The site on this target, a CS domain-containing protein from Malvoideae, poses a mixed chemical problem. Methionines and other nonpolar side chains lie among acids, amides and loop backbone, so a binder has to cover greasy surface while compensating polar groups for the water it displaces. Everything said here about binding, structures and outcomes alike, is computed rather than measured.

Target sequence: MEVNKKEETSSCSRVPNKGNGLDLENYSWTQSLHEVTVNVPVPSGTRSKLVACEIKKNHLKVGLKGQPPIIDGELFQAVKPDDCYWSIEDNRSISILLTKHNQMEWWKSLVKGDPEIDTQKVEPENSKLSDLDPETRQTVEKMMFDQRQKAMGLPTSDELQKQEILKKFMSEVTIH

The starting design is a helical minibinder of 64 residues: MSRRARRRERRQERRAERRLRFSPRGQRHFDFLQNLLVNEQNKGEMSPEEVDEILDEFIERMLQ

A model of the two together, with the target as the first chain:
């Protein structure tokens, strides 16, 4: 089900697909913070020896030998070429795994100049505190609170607990 | 790339290397925390420095 999106302005960001990327006419891509996965449909029966795929730090070129490339452009950000690879899947697509160099940012697009996602709408499967088991959630919440407290020069959670214990003790002693 | 960005990039690289020492469960917890904090940073709710400090502290606790 492909709908022409030309009615949107050229500067509009798109809503990400379920893999936090986009499904485009000639390829689709998904991502985690660490990796980008690219799927390039090819004719049924395409063998790997006919694939031309070149992965460079800032450039991706992929297609079939003897034909114009399907993707040939500057990547949104750098990758680690030694940790990238490709394969043919189900004799129907070229699957490419790109290992990001910067693993602290969501990509807006695979290739600069292609349609972009709104990265504020990225929803990775495990990105909310409610998704954690209770023990891990408490630890993470404590670390986040304590770091914000330290940044403001305020007491950490342990320091606050100690102050409360001392306050209760001092109120009992003060009675006489 | 600025000098500050290069320093942060090296800090992130060291964390990624240390992450590989964790059990599969520990790696999933780290990846979850990283997703959470990056999204908080993107919303403007947390500075890059705060994110780095929390991630480094988490790694230290996991290595104990």
């Amino acid at each position: 089900m492909e709908v022409n999106k030309k009615e949107e302005t050229s500067s509009c960001s798109r809503v990400p697909n379920k893999g936090n990327g986009l499904d485009l006419e000639n390829y689709s891509w998904t991502q985690s913070l660490h990796e980008v996965t690219v799927n390039v449909p090819v004719p049924s029966g395409t063998r790997s020896k006919l694939v031309a795929c070149e992965i460079k730090k800032n450039h991706l070129k992929v297609g079939l030998k003897g034909q114009p490339p399907i993707i040939d452009g500057e990547l949104f950000q750098a990758v680690k070429p030694d940790d990238c690879y490709w394969s043919i899947e189900d004799n129907r697509s070229i699957s490419i795994l790109l290992t990001k160099h910067n693993q602290m940012e969501w990509w807006k697009s695979l290739v600069k100049g292609d349609p972009e996602i709104d990265t504020q709408k990225v929803e990775p499967e495990n990105s909310k505190l409610s998704d954690l088991d209770p023990e891990t959630r408490q630890t993470v919440e404590k670390m986040m609170f304590d770091q914000r407290q330290k940044a403001m020069g305020l007491p950490t959670s342990d320091e606050l607990q100690k102050q409360e214990i001392l306050k209760k003790f001092m109120s009992e002693v003060t009675i006489h | 790339m600025s000098r500050r960005a290069r320093r942060r990039e090296r800090r992130q690289e060291r964390r990624a290397e240390r992450r590989l020492r964790f059990s599969p469960r520990g790696q999933r917890h780290f990846d979850f925390l990283q997703n959470l904090l990056v999204n908080e940073q993107n919303k403007g709710e947390m500075s890059p420095e705060e994110v780095d400090e929390i991630l480094d502290e988490f790694i230290e606790r996991m290595l104990q």

Each mutant is made from the best design so far and compared with it. Its changes are carried forward only where stated.

## Mutant 1: position 38

Changing V to T at position 38 is predicted to impair binding severely. In the binder's second helix, valine rests against target L33 and M104, whereas the mutant cannot be placed reliably. Threonine has nearly the same shape but swaps a methyl for a hydroxyl, which suggests that this nonpolar spot tolerates polarity poorly.

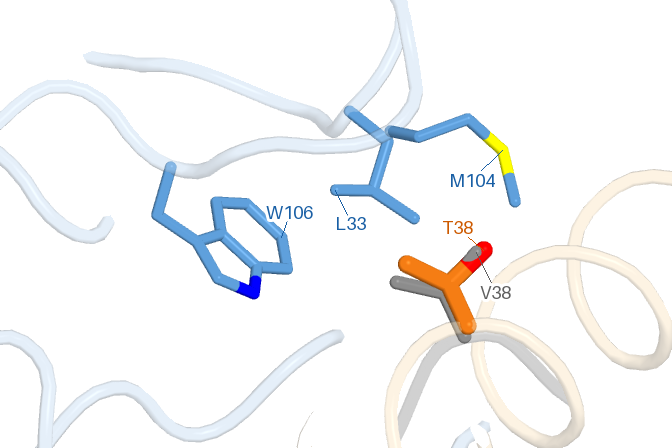
V to T at position 38, with the old side chain in gray, the new one in orange, and target L33, M104 and W106 in blue. Each close-up shows one of several predicted models, with close polar atoms joined by dashes; some don't hold up in repeat predictions, and the text doesn't count them.

## Mutant 2: position 58

With F to I at position 58, predicted affinity falls sharply. The phenylalanine, in the binder's third helix, lies against target M143, and no dependable binding mode emerges without it. Aromatic rings pair well with methionine, and the shorter isoleucine may be unable to supply that surface.

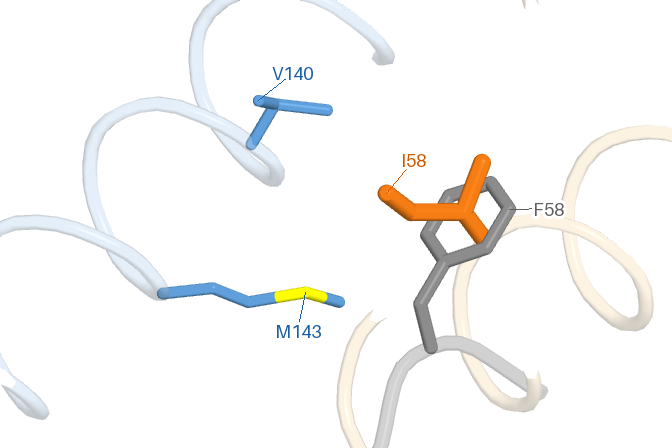
F to I at position 58, beside target V140 and M143.

## Mutant 3: positions 13 and 33

The mutant with E to L at position 13 and L to R at position 33 underperforms badly in silico. Binder E13, in the first helix, only grazes target H101, while binder L33 meets target V140. The mutant's placement is uncertain. A charge facing valine is a plausible cause, but neither change is tested alone.

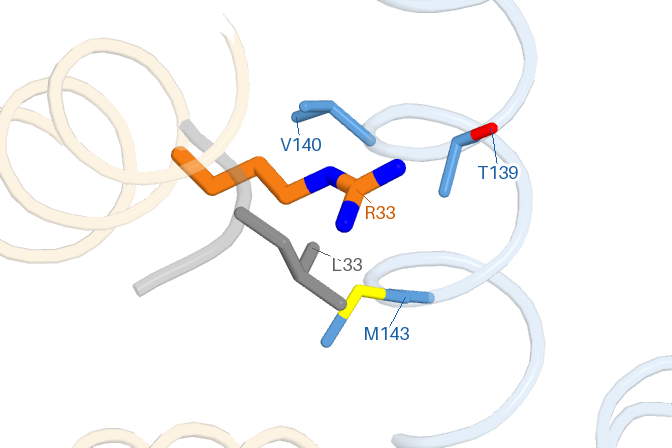
L to R at position 33, with target T139, V140 and M143.

## Mutant 4: positions 29 and 31

Together, H to Q at position 29 and D to E at position 31 are predicted to improve binding greatly, and both are carried forward. In the second helix, the old histidine leans on target T136. Glutamine hydrogen-bonds to that threonine and to the backbone of target D133, and also touches target L132. Binder E31 meets target H34, as the aspartate did.

Elsewhere, binder Q12 gains hydrogen bonds to target N102 and the Q103 backbone, and binder M46 reaches target M144, although binder F32 and Q34 lose some packing. A flexible amide able to both donate and accept hydrogen bonds may explain the gain, but the credit belongs to the pair.

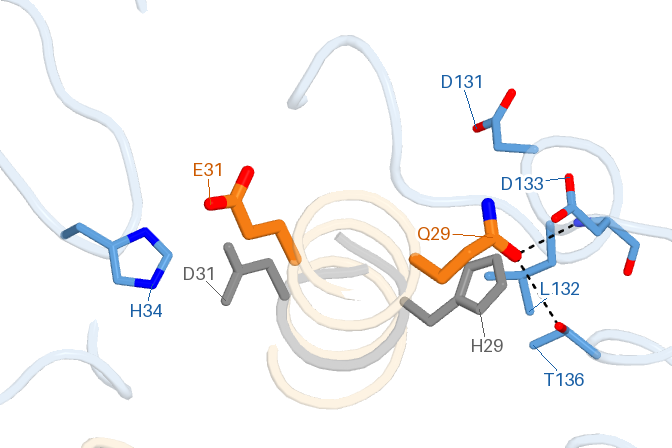
H to Q at position 29 and D to E at position 31, with target H34, L132, D133 and T136.

## Mutant 5: positions 15 and 34

Predicted affinity falls steeply with R to Q at position 15 and Q to Y at position 34. Binder R15 only brushes target M104, but binder Q34 sits against it and hydrogen-bonds to target H34. The mutant yields no trustworthy complex. Tyrosine may be too bulky here, though the other change could contribute.

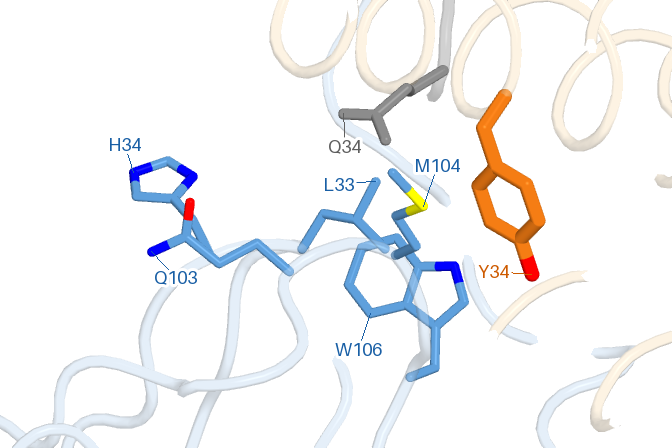
Q to Y at position 34, among target L33, H34, Q103 and M104.

## Mutant 6: positions 29 and 40

Combining Q to K at position 29 with E to D at position 40 is predicted to impair binding. Lysine forms a salt bridge with target D133 and still bonds to target T136, but gives up glutamine's backbone hydrogen bond and packing. Binder residue 40 goes from no lasting contact to skimming target M144 and R148. The new charge pair may not repay what is lost.

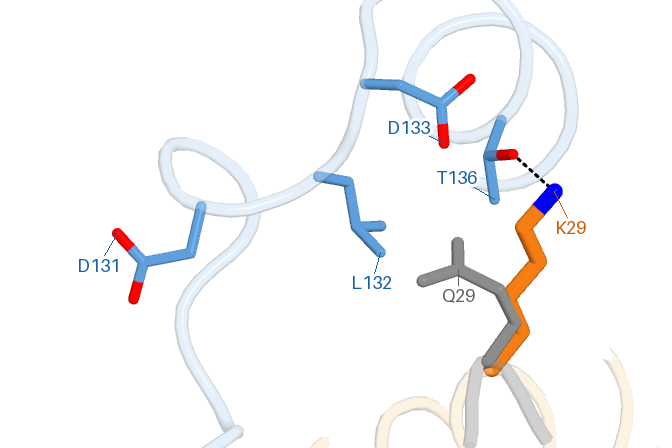
Q to K at position 29, near target L132, D133 and T136.

## Mutant 7: position 8

With R to A at position 8, the design underperforms in silico. This first-helix arginine has marginal contact with target M104, and alanine has no persistent partner. Farther away, binder M46 leaves target M144 while binder Q34 regains target L33. These shifts do not clearly explain the result.

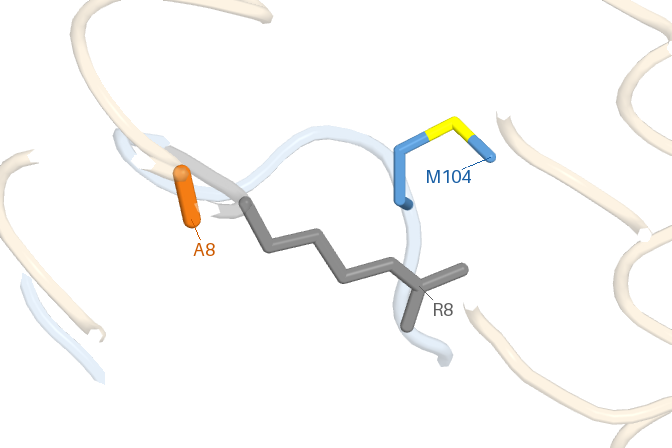
R to A at position 8, with target M104.

## Mutant 8: position 32

Predicted affinity rises with F to I at position 32, and the change joins the best design so far. Phenylalanine contacts target N126 and D131. Isoleucine keeps both and adds target L132, so a compact, branched side chain seems to fit this stretch better than a flat ring. Binder Q34 also recovers its contact with target L33 and its hydrogen bond to the target Q103 backbone.

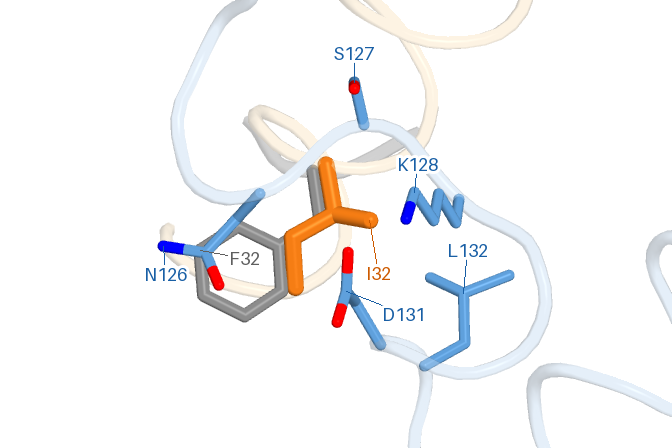
F to I at position 32, alongside target N126, D131 and L132.

## Mutant 9: positions 29 and 52

The pairing of Q to R at position 29 and D to P at position 52 is predicted to impair binding heavily. Arginine trades glutamine's hydrogen bonds and packing for a salt bridge to target D133. Binder residue 52 loses a faint contact with target M104, and binder Q12 loses its hydrogen bonds. Proline may also distort the third helix, so either change could be responsible.

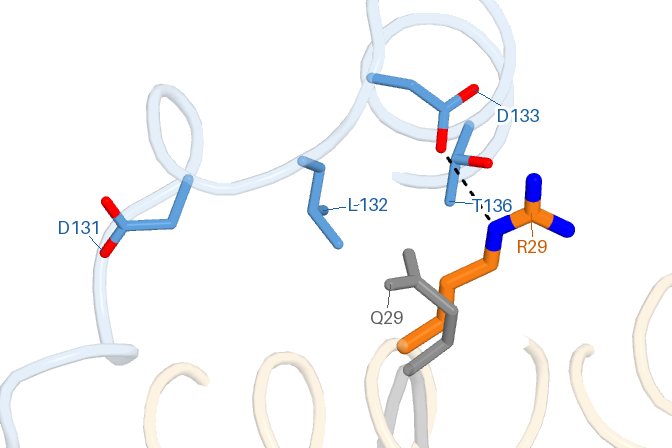
Q to R at position 29, with target L132, D133 and T136.

## Mutant 10: position 37

After L to K at position 37, predicted affinity falls a long way. Leucine reaches from the second helix to target M144, while lysine finds no stable partner. The hydrogen bond from binder E53 to target Q147 also disappears. The methionine probably needs a nonpolar neighbour, and lysine's charged tip favors water.

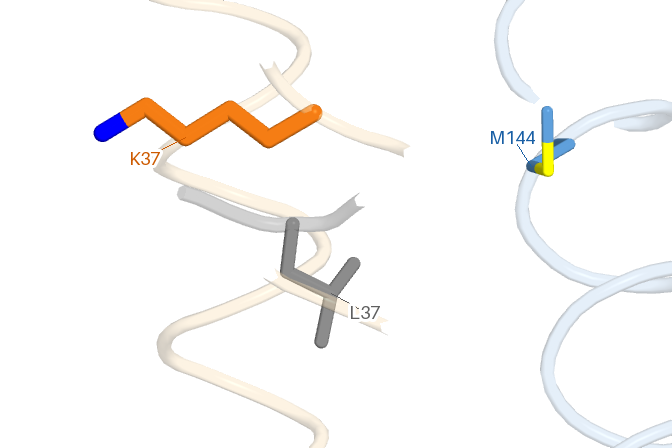
L to K at position 37, with target M144.

## Mutant 11: positions 9 and 50

A design carrying E to S at position 9 and E to I at position 50 underperforms in silico. Binder residue 9 hardly meets target H101 in either form. Isoleucine turns a glancing contact with target Q147 into firmer packing, but binder M46 loses target M144. Removing two acids might disturb the binder's own helices; the contacts leave the cause open.

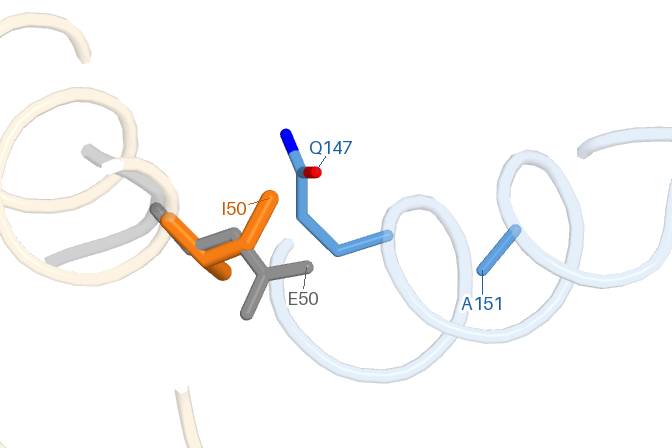
E to I at position 50, near target Q147 and A151.

## Mutant 12: position 41

Changing Q to Y at position 41 is predicted to impair binding greatly. Glutamine has no consistent target contact, and tyrosine merely skims target E105. Binder N35 gains a hydrogen bond to the target backbone, but binder N39 loses its bond to target W106, and binder M46 leaves target M144. The large ring may shift how the second helix sits.

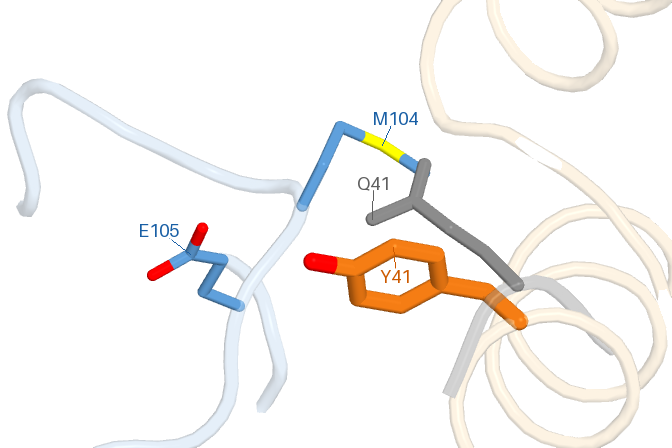
Q to Y at position 41, beside target M104 and E105.

## Mutant 13: position 53

Predicted affinity is essentially unchanged by E to D at position 53, and the glutamate stays. It lies against target Q147 and hydrogen-bonds to it, whereas the shorter aspartate scarcely reaches. That bond appears to be worth little, perhaps because water can replace it.

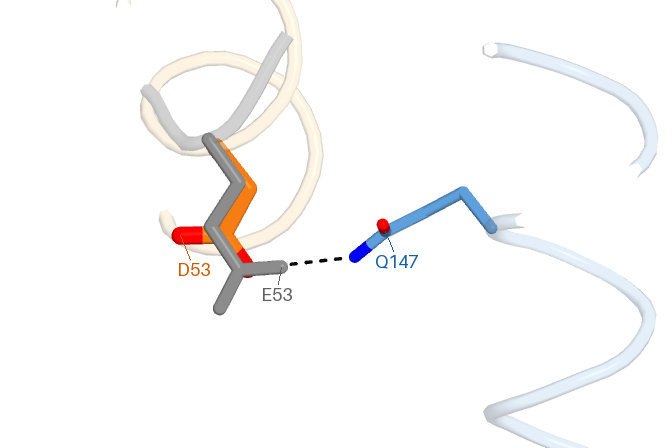
E to D at position 53, with target Q147.

## Mutant 14: positions 37 and 42

With L to M at position 37 and N to T at position 42, the mutant performs about as well in silico as the best design so far, and neither change is kept. Methionine preserves leucine's contact with target M144, consistent with a preference for nonpolar chains there. Binder residue 42 exchanges a backbone hydrogen bond to target Q120 for packing against target T119 and Q120.

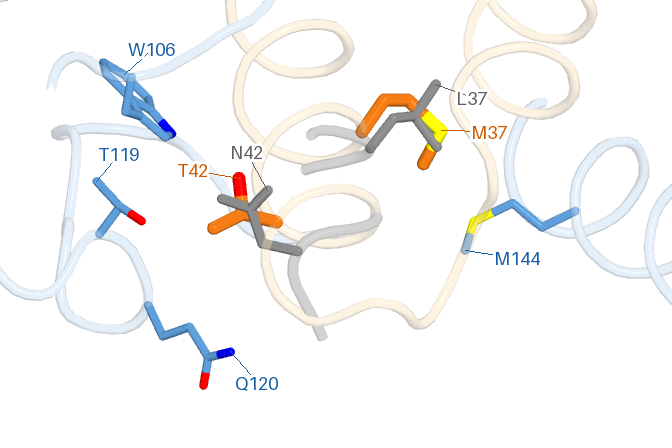
L to M at position 37 and N to T at position 42, with target T119, Q120 and M144.

## Mutant 15: position 54

Changing I to Q at position 54 leaves predicted binding about level, so isoleucine remains. Both side chains lie against target M143, M144 and Q147, and glutamine adds hydrogen bonds to target Q147 and the M143 backbone. These may only just repay the cost of taking an amide out of water.

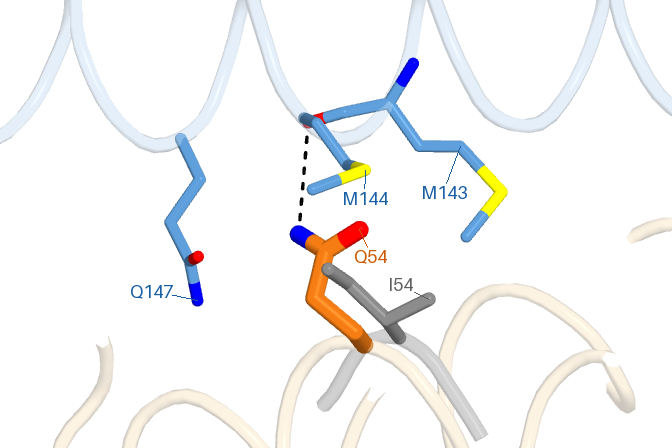
I to Q at position 54, with target M143, M144 and Q147.

## Mutant 16: positions 35 and 46

Predicted affinity holds roughly steady with N to V at position 35 and M to F at position 46, and neither is adopted. Valine keeps the contacts with target P124 and S127 and adds target L33, but cannot make asparagine's bond to the target N126 backbone. In the binder's loop, phenylalanine extends the contact with target M144 to Q147 and R148. Added packing may offset the lost bond.

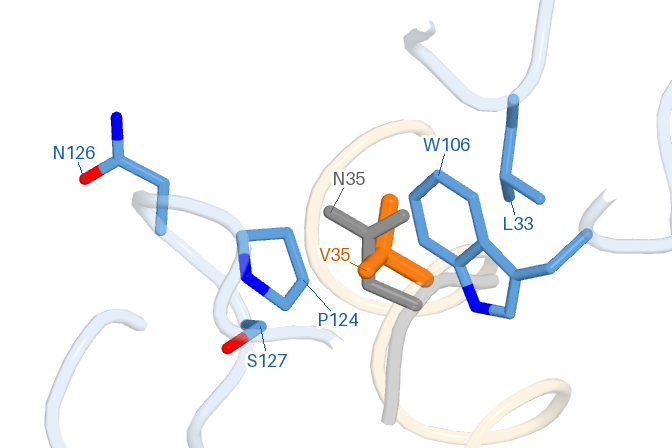
N to V at position 35, among target L33, P124, N126 and S127.

## Mutant 17: positions 15 and 29

The mutant with R to L at position 15 and Q to F at position 29 underperforms by a wide margin in silico. Binder residue 15 loses its light touch on target M104. Phenylalanine still covers target L132 and D133 but lacks glutamine's hydrogen bonds, and those of binder Q12 vanish too. Lost polar pairing is a likely cause, though the two changes cannot be separated.

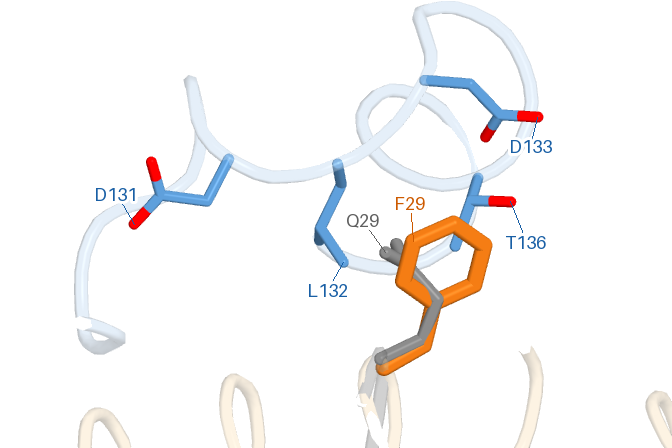
Q to F at position 29, near target L132, D133 and T136.

## Mutant 18: positions 34 and 37

Together, Q to H at position 34 and L to F at position 37 are predicted to impair binding strongly. The new histidine keeps most of glutamine's contacts but not the hydrogen bond to target H34. Phenylalanine retains target M144 and adds V140, while binder Q12 and M46 lose packing. Either rigid ring may crowd the interface.

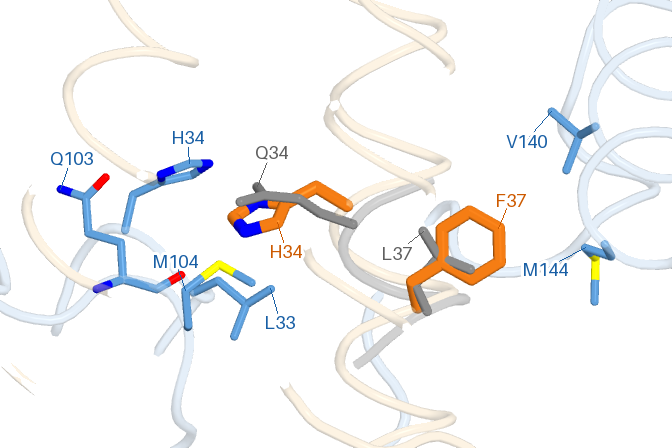
Q to H at position 34 and L to F at position 37, with target H34, Q103, M104, V140 and M144.

## The resulting design

The best design overall is mutant 8, which far outperforms the start in silico and has a confidently predicted interface. It carries H to Q at position 29, D to E at position 31 and F to I at position 32.

Final sequence: MSRRARRRERRQERRAERRLRFSPRGQRQFEILQNLLVNEQNKGEMSPEEVDEILDEFIERMLQ

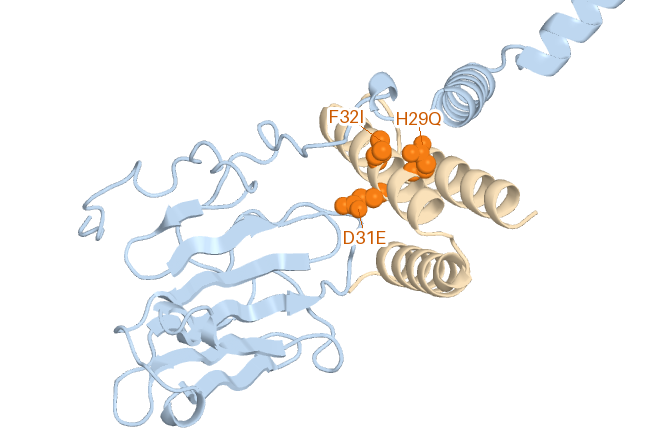
The whole final complex, with the target in pale blue, the binder in pale orange and the side chains that differ from the start as orange spheres.

## What this target wants

The predictions favor a second helix that presents nonpolar, nonaromatic side chains: binder I32 against target L132, binder L33 against target V140, binder L36 and L37 against target M144, and binder V38 against target L33 and M104. From the third helix, they favor the ring of binder F58 against target M143.

Among these, the favored design places neutral amides that hydrogen-bond to target side chains and backbone. Binder Q29, introduced together with E31, serves target D133 and T136, and binder Q34 serves target H34 and Q103, with further bonds from binder Q12, N35 and N39. Every mutant replacing binder Q29 or Q34 underperforms in silico, although each also carries a second change. Binder positions 53 and 54 appear more forgiving.

The predictions argue against a charge at binder position 37, a hydroxyl at 38, a bulky ring at 41 and a shorter branched chain at 58. With less certainty, they also disfavor arginine at 33, rings at 34 and proline in the third helix. Additional contacts alone do not reliably raise predicted affinity, especially when existing packing or hydrogen bonds are lost in exchange.